Binder design against an AMP-dependent ligase C-terminal domain

The target is an AMP-dependent ligase C-terminal domain-containing protein from Alphaproteobacteria.

Target sequence: MPEYDIEIRDEDGAVLNEREIGRIYVRGASVMTEYFGDPDTTAAVLSESGWLDTGDMGYMGEGALYVIGRAKDMIIINGRNHWPQDIEWAVEQLAGVRSGDVAALSLPGPDHLEIATVLVQCRLRESHERQAFVEQIKKQILSVTGVQCRIELVQPRSLPRTSSGKLSRSKARQQFLAGSLIALAY

Starting minibinder: SRLPSLVFYRFLVDPERGELYLAKFSYNPRRREFSAELLFAPEGTPISEEVRRALDEAFEEFKRFVERLR

Structure prediction before any mutation:
């Protein structure tokens, strides 16, 4: 593989050791520039570009890079870090839940404090069915991840997506804060 | 299982324009899915054939690397 520099950094900017989780920074190396045919010019640009903050959190293990998630998406529950992908995966194992139906994120609660919240697109119309579904979701999250989250049911196709069709947690947060993401009663 | 994604980053420079690209190639072991995205690319400029071809080749190289680990 082409060489490029990777640093995993802590909150103070110090470089972390192998298997320590931190913010991923990259700096270009010029292997692909050899394929573009002007290595001297391209190498100078890459070597002078400086470090780029990827916005990802992860670690190095045995020469490979493992990404846990985006730094801004991390959820803190009872003082511990939790990744939305793990919570979302747990819910997606339930019957009738598809990839793209679930977004886990921090959202403000009634007292304005951030609460770990799971937004789930729901096609059930009866209140008692929605209540049962919410309890099933809570049990599944607890069983798989060990944590409790606030559950909010939302209308089908109401969660925002990128152009590639993946859920956008940042847009979902924006919609919730703006009041344009409507929770279903149950 | 709760496995993180395996990720490679790739820097590319368009030799005609001197413009920098950063690609992120990912493999999600839970979903057994590969993905590619650009984390950094020049705004408003279409990707040249040369850069697109280099990105495709790098993504296939990444896929082969991951397949050797599986």
């Amino acid at each position: 593989m082409p060489e490029y520099d990777i640093e995993i950094r802590d909150e103070d900017g110090a470089v972390l050791n192998e298997r320590e989780i931190g913010r991923i920074y990259v700096r270009g190396a010029s292997v692909m520039t050899e394929y573009f045919g002007d290595p001297d010019t391209t190498a100078a640009v890459l070597s002078e570009s400086g470090w780029l903050d990827t916005g990802d959190m992860g670690y190095m293990g045995e020469g490979a890079l493992y990404v846990i998630g985006r730094a801004k998406d991390m959820i803190i529950i009872n003082g511990r870090n939790h990744w939305p992908q793990d919570i979302e995966w747990a819910v997606e194992q339930l019957a009738g839940v598809r990839s793209g139906d679930v977004a886990a994120l921090s959202l403000p609660g009634p007292d304005h404090l951030e609460i770990a919240t799971v937004l789930v697109q729901c096609r059930l119309r009866e209140s008692h069915e929605r209540q049962a579904f919410v309890e099933q979701i809570k049990k599944q999250i607890l069983s798989v991840t060990g944590v409790q989250c606030r559950i909010e049911l939302v209308q089908p196709r109401s969660l925002p997506r990128t152009s590639s069709g993946k859920l956008s947690r940042s847009k979902a947060r924006q919609q919730f804060l703006a009041g344009s993401l409507i929770a279903l009663a149950y | 299982s709760r496995l993180p994604s395996l990720v490679f980053y790739r820097f590319l420079v368009d030799p005609e324009r001197g413009e920098l690209y950063l690609a992120k190639f990912s493999y999600n072991p839970r979903r057994r899915e590969f993905s590619a995205e650009l984390l950094f690319a020049p705004e408003g400029t279409p990707i040249s054939e040369e850069v697109r071809r280099a990105l495709d080749e790098a993504f296939e190289e990444f896929k082969r690397f991951v397949e050797r680990l599986r």

Every structure and binding outcome here is computed rather than measured.

The first mutant is F11W+R30K+E61K. Binder Phe11 rests on target Val26, Arg27 and Gly28, binder Arg30 pairs with target Asp86 and lies against Trp89, and binder Glu61 touches target Met1. The modelled interface deteriorates sharply, and no reliable pose emerges. Tryptophan may be too bulky for its site, or lysine may lack arginine's flat face for stacking, but the swaps cannot be judged separately.

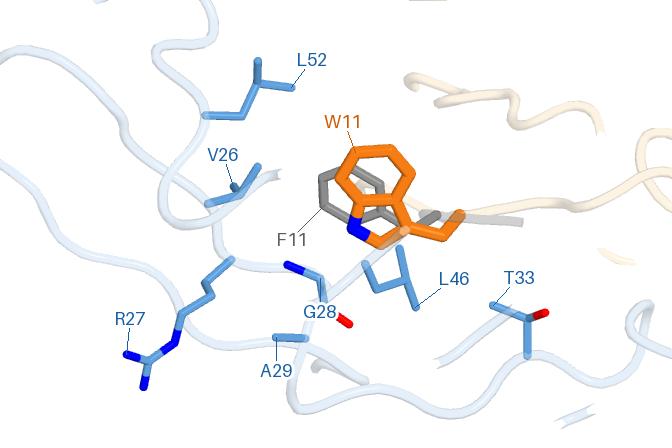
F11W near target Val26, Arg27 and Gly28, with the old side chain gray, the new one orange and target residues blue. In every panel, a dashed line is a polar contact in that particular model; a bond that most other predictions lack is treated as absent in the text.

Next comes L6W+F8M+Y9F, all in the binder's first strand. Leu6 touches target Tyr66, and Phe8 target Met1. Binder Tyr9 nestles among target Tyr4, Ile24, Val26, Thr54 and Leu65 and hydrogen-bonds to Asp56. Here too the modelled interface deteriorates badly, leaving the binder's placement uncertain. Phenylalanine lacks the hydroxyl that presumably bonds to target Asp56, which is one possible cause.

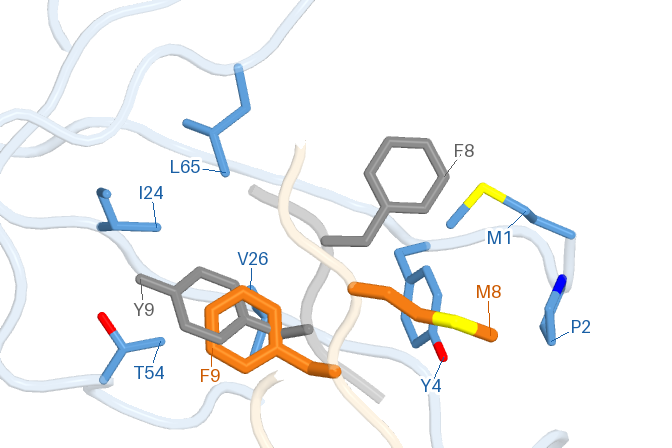
Y9F and F8M near target Met1, Tyr4, Val26 and Leu65.

In V7P+L22N+R30Y, binder Val7 starts with a backbone hydrogen bond to target Leu65 and side-chain contacts with Leu65 and Val67. Binder Leu22 touches target Leu52, and binder Arg30 meets target Asp86 and Trp89. The modelled interface deteriorates greatly, with no dependable pose. Proline has no backbone NH and suits strand pairing poorly, while the other swaps give up a nonpolar side chain and a charge. Any of these could be responsible.

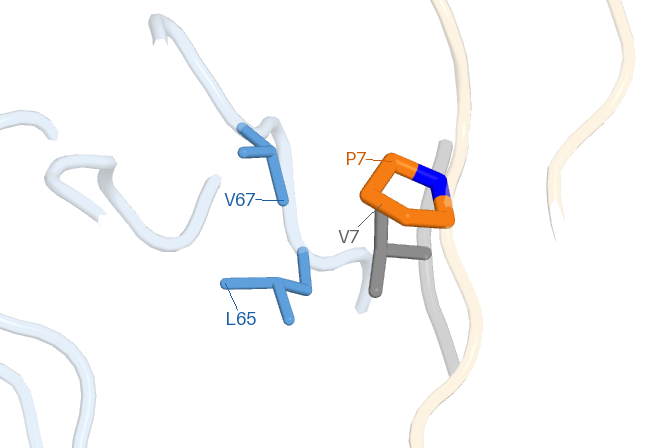
V7P beside target Leu65 and Val67.

R2P+E19L replaces binder Arg2, which leans on target Asp86, and binder Glu19, which has no lasting contact. The modelled interface improves, and this mutant replaces the start as the running best. Binder Pro2 sits against target Ile68 and Trp83, and binder Leu19 grazes target Tyr35. Binder Phe40 also reaches target Leu52, while binder Tyr9 leaves target Ile24. Proline's compact ring plausibly suits its nonpolar neighbours, though either swap may contribute.

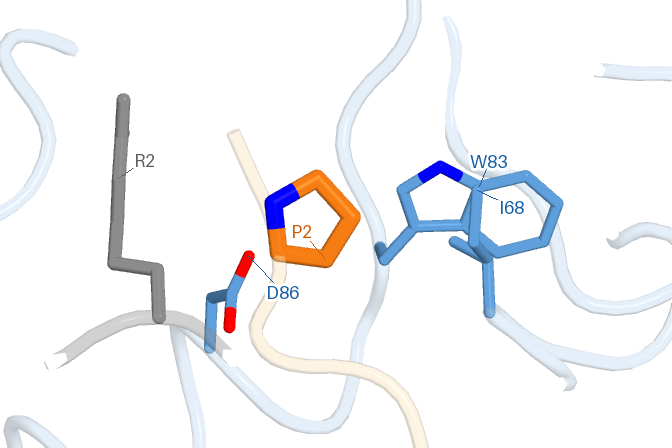
R2P near target Ile68, Trp83 and Asp86, with the earlier binder overlaid on the mutant's pose.

V7M+L20M alters binder Val7, paired with target Leu65, and binder Leu20, which lies against target Met32 and Phe36. A steep deterioration of the modelled interface follows, and the pose is unresolved. Both sites stay nonpolar, so the trouble may lie in trading branched side chains for longer, more flexible ones.

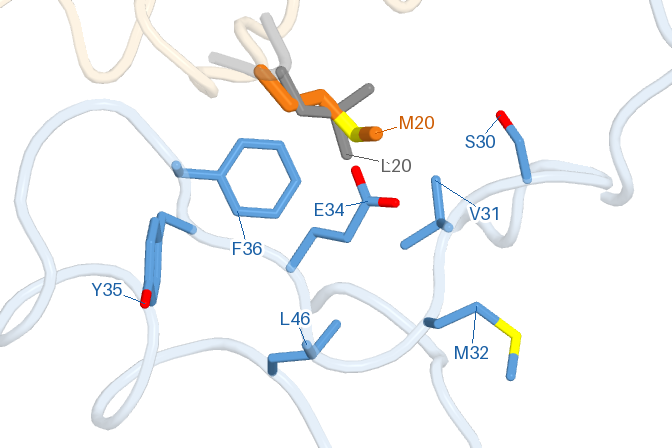
L20M near target Met32, Tyr35 and Phe36.

R10Y+P15A changes binder Arg10, which now has no persistent partner, and binder Pro15, which only brushes target Tyr35. The modelled interface deteriorates markedly. Neither new residue holds a contact. Binder Tyr9 regains target Ile24, and binder Phe40 loses target Leu52, but such small shifts do not explain so large a drop.

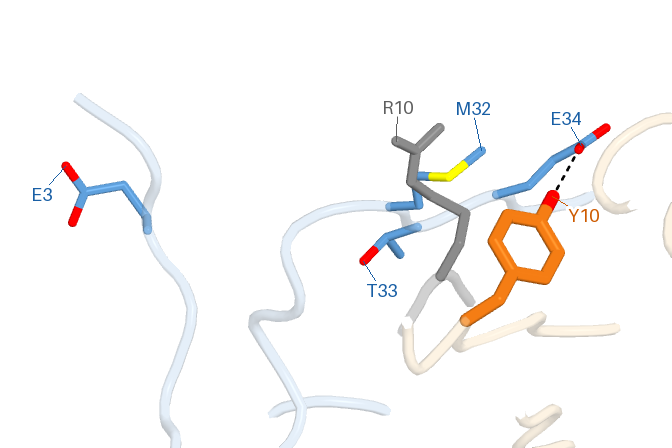
R10Y near target Glu3, Met32, Thr33 and Glu34.

R31P+E33Y involves binder Arg31, which forms a salt bridge with target Glu92 and a hydrogen bond with Ser99, and binder Glu33, which has no regular partner. The modelled interface deteriorates heavily, and the binder finds no trustworthy position. Proline cannot supply arginine's polar contacts and may also distort the loop, although the tyrosine could share the blame.

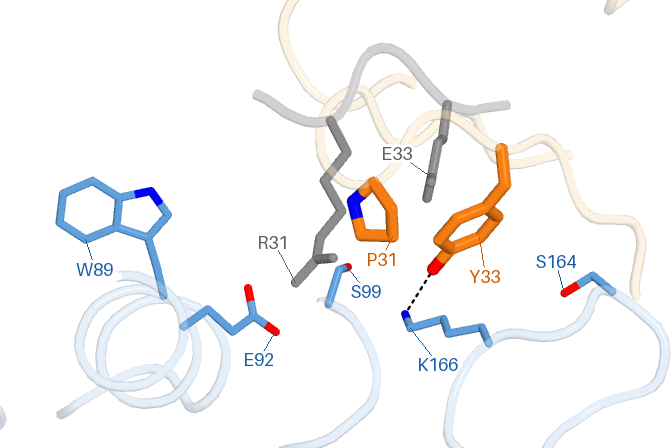
R31P and E33Y near target Trp89, Glu92 and Ser99.

In S5M+L6Y+L39I, the old binder residues are Ser5, bonded backbone to backbone with target Val67, Leu6, resting on target Tyr66, and Leu39, just reaching target Thr54. Again the modelled interface deteriorates severely, without a credible pose. Methionine can in principle make the same backbone bond as serine, so added bulk along the strand is one possible explanation.

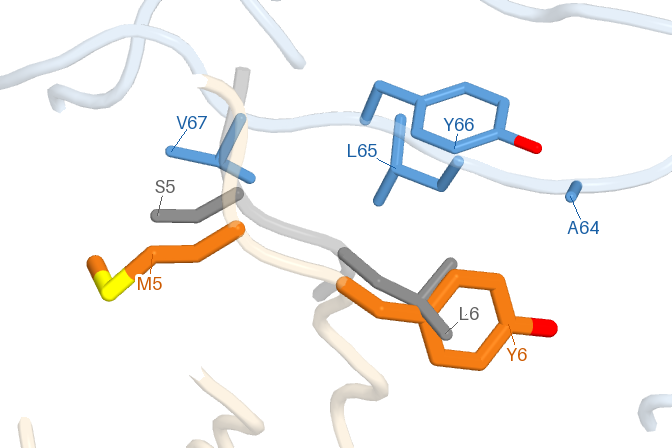
S5M and L6Y beside target Tyr66 and Val67.

S5K+L6V+R30P revisits binder Ser5 and Leu6, beside target Val67 and Tyr66, along with binder Arg30, the partner of target Asp86 and Trp89. The modelled interface deteriorates by a wide margin, and no pose can be trusted. Valine is smaller than leucine, so bulk at position 6 cannot be the common explanation. A long side chain at 5, poorer packing at 6 or the lost salt bridge could each matter.

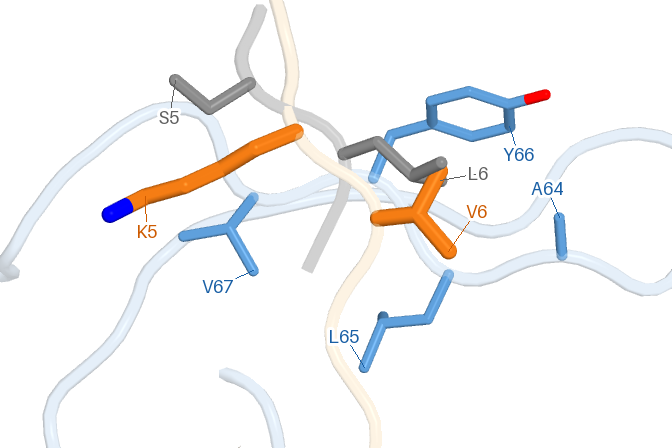
S5K and L6V beside target Tyr66 and Val67.

S1A+P2D+F11W acts on binder Ser1, which skims target Asp86, and binder Pro2, which sits on target Ile68 and Trp83. Binder Phe11 now touches target Val26, Arg27, Gly28, Met32 and Leu52. The modelled interface deteriorates drastically, with no convincing placement. Aspartate brings a negative charge to a nonpolar patch near target Asp86, which is probably unfavorable, and tryptophan may again crowd its site.

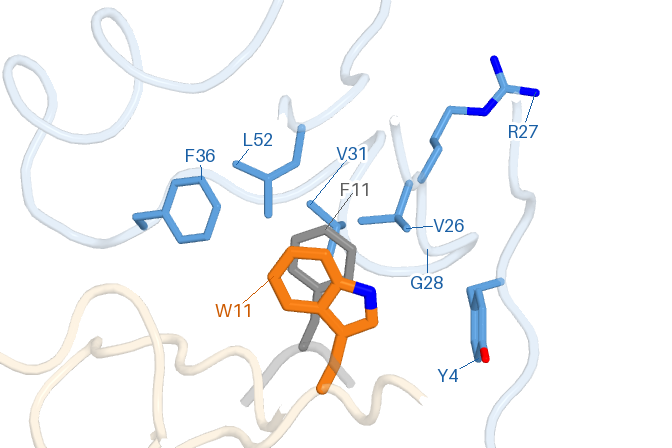
F11W among target Tyr4, Val26, Gly28, Phe36 and Leu52.

V13R+L20V+S35D replaces binder Val13, against target Tyr35, binder Leu20, against target Met32 and Phe36, and binder Ser35, hydrogen-bonded to target Lys166. The modelled interface improves, and these swaps join the running best. Binder Arg13 bonds to target Ser30 and forms a salt bridge with Glu34. Binder Val20 contacts target Glu34 and Phe36 and makes a backbone hydrogen bond with Tyr35, while binder Asp35 lies against target Lys166. Binder Phe11 adds target Val31 and Phe36, and binder Pro42 meets target Gly37. Matched charges and a closer fit of the target loop probably help, though no swap is isolated.

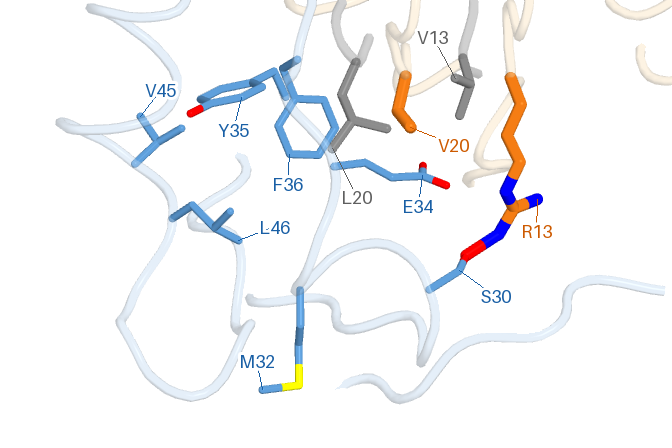
L20V and V13R near target Ser30, Glu34, Tyr35 and Phe36.

In F11A+R31Q+D35N, binder Phe11 begins surrounded by target Tyr4, Val26, Arg27, Gly28, Val31 and Phe36. Binder Arg31 engages target Glu92 and Ser99, and binder Asp35 adjoins target Lys166. The modelled interface deteriorates dramatically, and the pose becomes indeterminate. Alanine would leave the aromatic ring's site largely empty, and the two amides remove charges that complement the target.

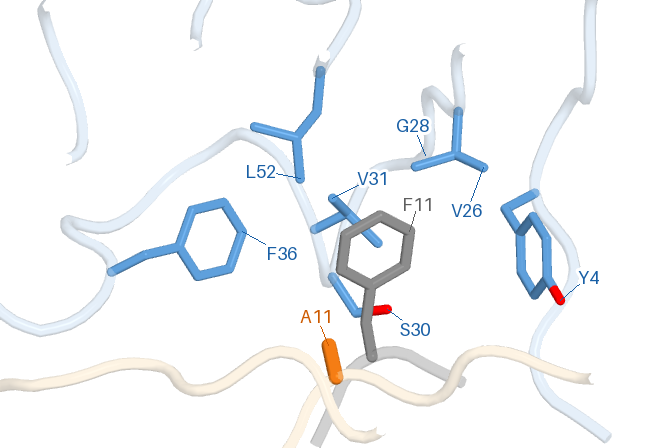
F11A among target Tyr4, Val26, Val31 and Phe36.

F8W+P15R+N28D changes binder Phe8, now touching target Pro2, and binder Pro15 and Asn28, neither of which keeps a target contact. The modelled interface improves, so this mutant becomes the running best. Binder Trp8 only grazes target Met1 and Tyr4, and binder Arg15 and Asp28 find no stable partners. Binder Phe11 regains target Leu52, while binder Arg31 loses its bond to target Ser99. The contacts leave this gain unexplained.

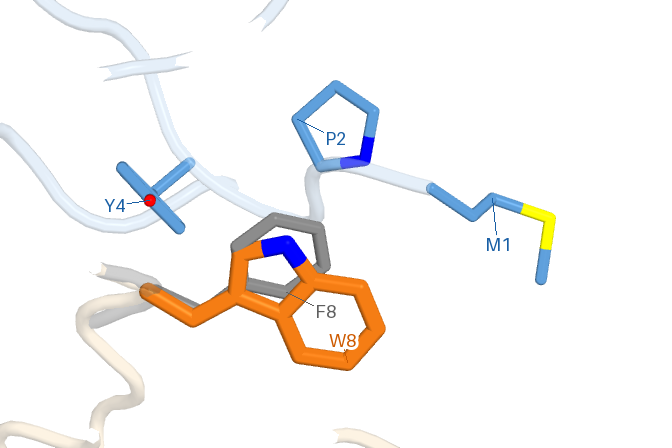
F8W near target Met1, Pro2 and Tyr4.

L6Y+E33G+E43G alters binder Leu6, on target Tyr66, binder Glu33, lightly touching target Ser99, and binder Glu43, salt-bridged to target Lys171. The modelled interface deteriorates substantially. Binder Tyr6 still meets target Tyr66, but neither glycine holds a contact. Binder Pro4 also loses target Ile68, and binder Phe11 loses target Leu52. The missing salt bridge and a more flexible backbone are plausible causes, and tyrosine may fit less well despite keeping its partner.

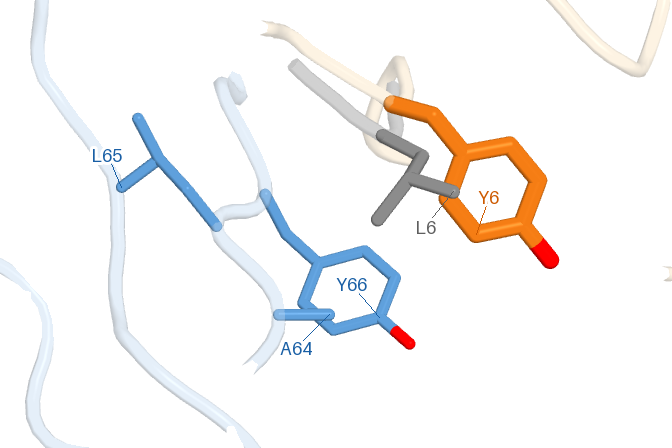
L6Y beside target Ala64, Leu65 and Tyr66.

L22Q+D35V+A36R replaces binder Leu22, which rests on target Val26 and Leu52, binder Asp35, now salt-bridged to target Lys166, and binder Ala36, at the fringe of target Ser164. The result is a large deterioration of the modelled interface. Binder Gln22 only brushes target Leu52 and Thr54, binder Val35 touches target Lys166 without a charge to pair, and binder Arg36 stays marginal. Binder Phe11 loses target Tyr4, Arg27 and Gly28, suggesting that Leu22 may help seat that ring.

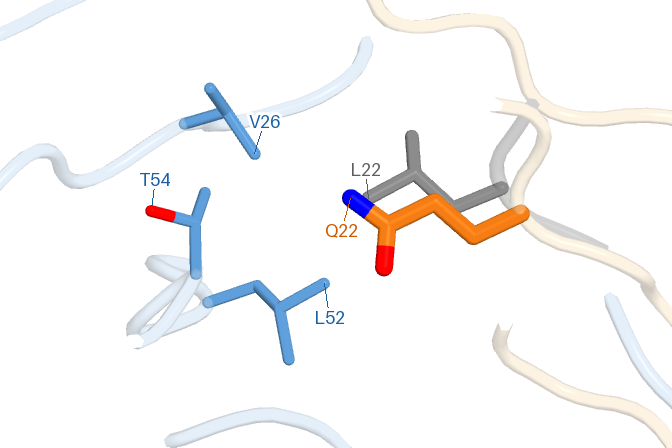
L22Q near target Val26, Leu52 and Thr54.

V7M+K24S+R31A changes binder Val7, against target Leu65 and Val67, and binder Arg31, paired with target Glu92. Binder Lys24 pairs with target Asp56 but also lies near the like-charged Arg70. The modelled interface deteriorates, plainly though less steeply than in the other losses. Binder Met7 keeps valine's contacts, so methionine there need not abolish the pose. Binder Ser24 and Ala31 hold no contacts, binder Arg13 loses target Glu34, and binder Phe11 loses target Leu52. The lost salt bridges probably outweigh new packing on target Ile24 and Phe36 and any relief of repulsion.

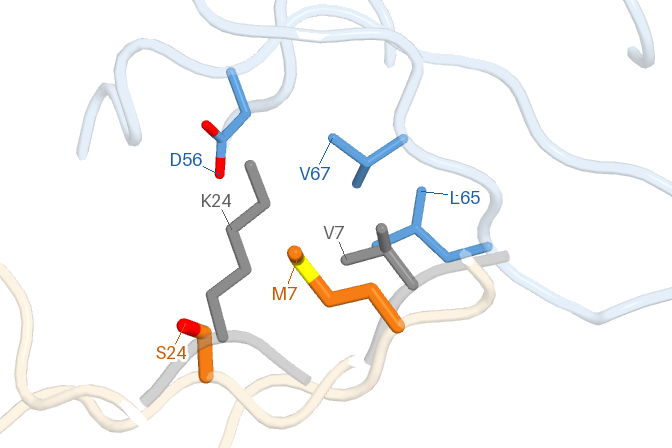
V7M and K24S near target Asp56, Leu65 and Val67.

The best design overall carries R2P+F8W+V13R+P15R+E19L+L20V+N28D+S35D. Its modelled interface is greatly improved over the start and is confidently predicted.

Final sequence: SPLPSLVWYRFLRDRERGLVYLAKFSYDPRRREFDAELLFAPEGTPISEEVRRALDEAFEEFKRFVERLR

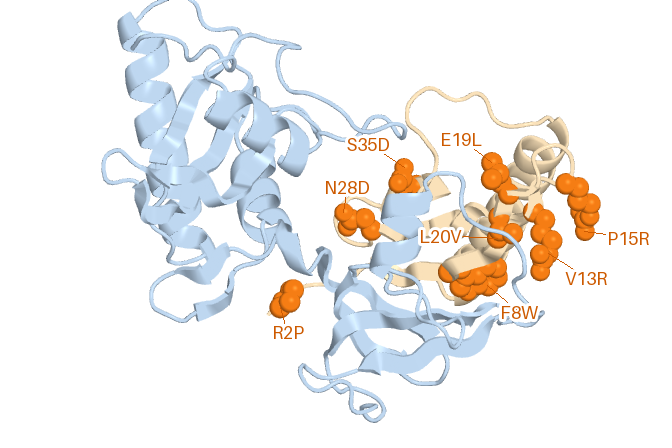
The final complex, with the target pale blue, the binder pale orange and side chains that differ from the start as orange spheres.

The predictions favor a binder strand that pairs with target Leu65 and Val67 through positions 5 and 7. Since every mutant combines swaps, the side-chain preferences are inferences. They point to binder Ser5, Leu6 and Val7, with Tyr9 reaching target Asp56 and Phe11 filling the site around target Val26, Gly28 and Phe36. Nonpolar binder residues extend this core: Pro2 and Pro4 by target Ile68, Val20 by target Phe36, and Leu22 and Phe40 by target Leu52.

Around the core, the predictions favor matched charges: positive binder residues at 13, 24, 30 and 31 facing target Glu34, Asp56, Asp86 and Glu92, and negative ones at 35 and 43 facing target Lys166 and Lys171. They disfavor mutants that put proline in the pairing strand, enlarge or shrink binder Phe11, place an acid at position 2 or an amide at 22, or give up those salt bridges.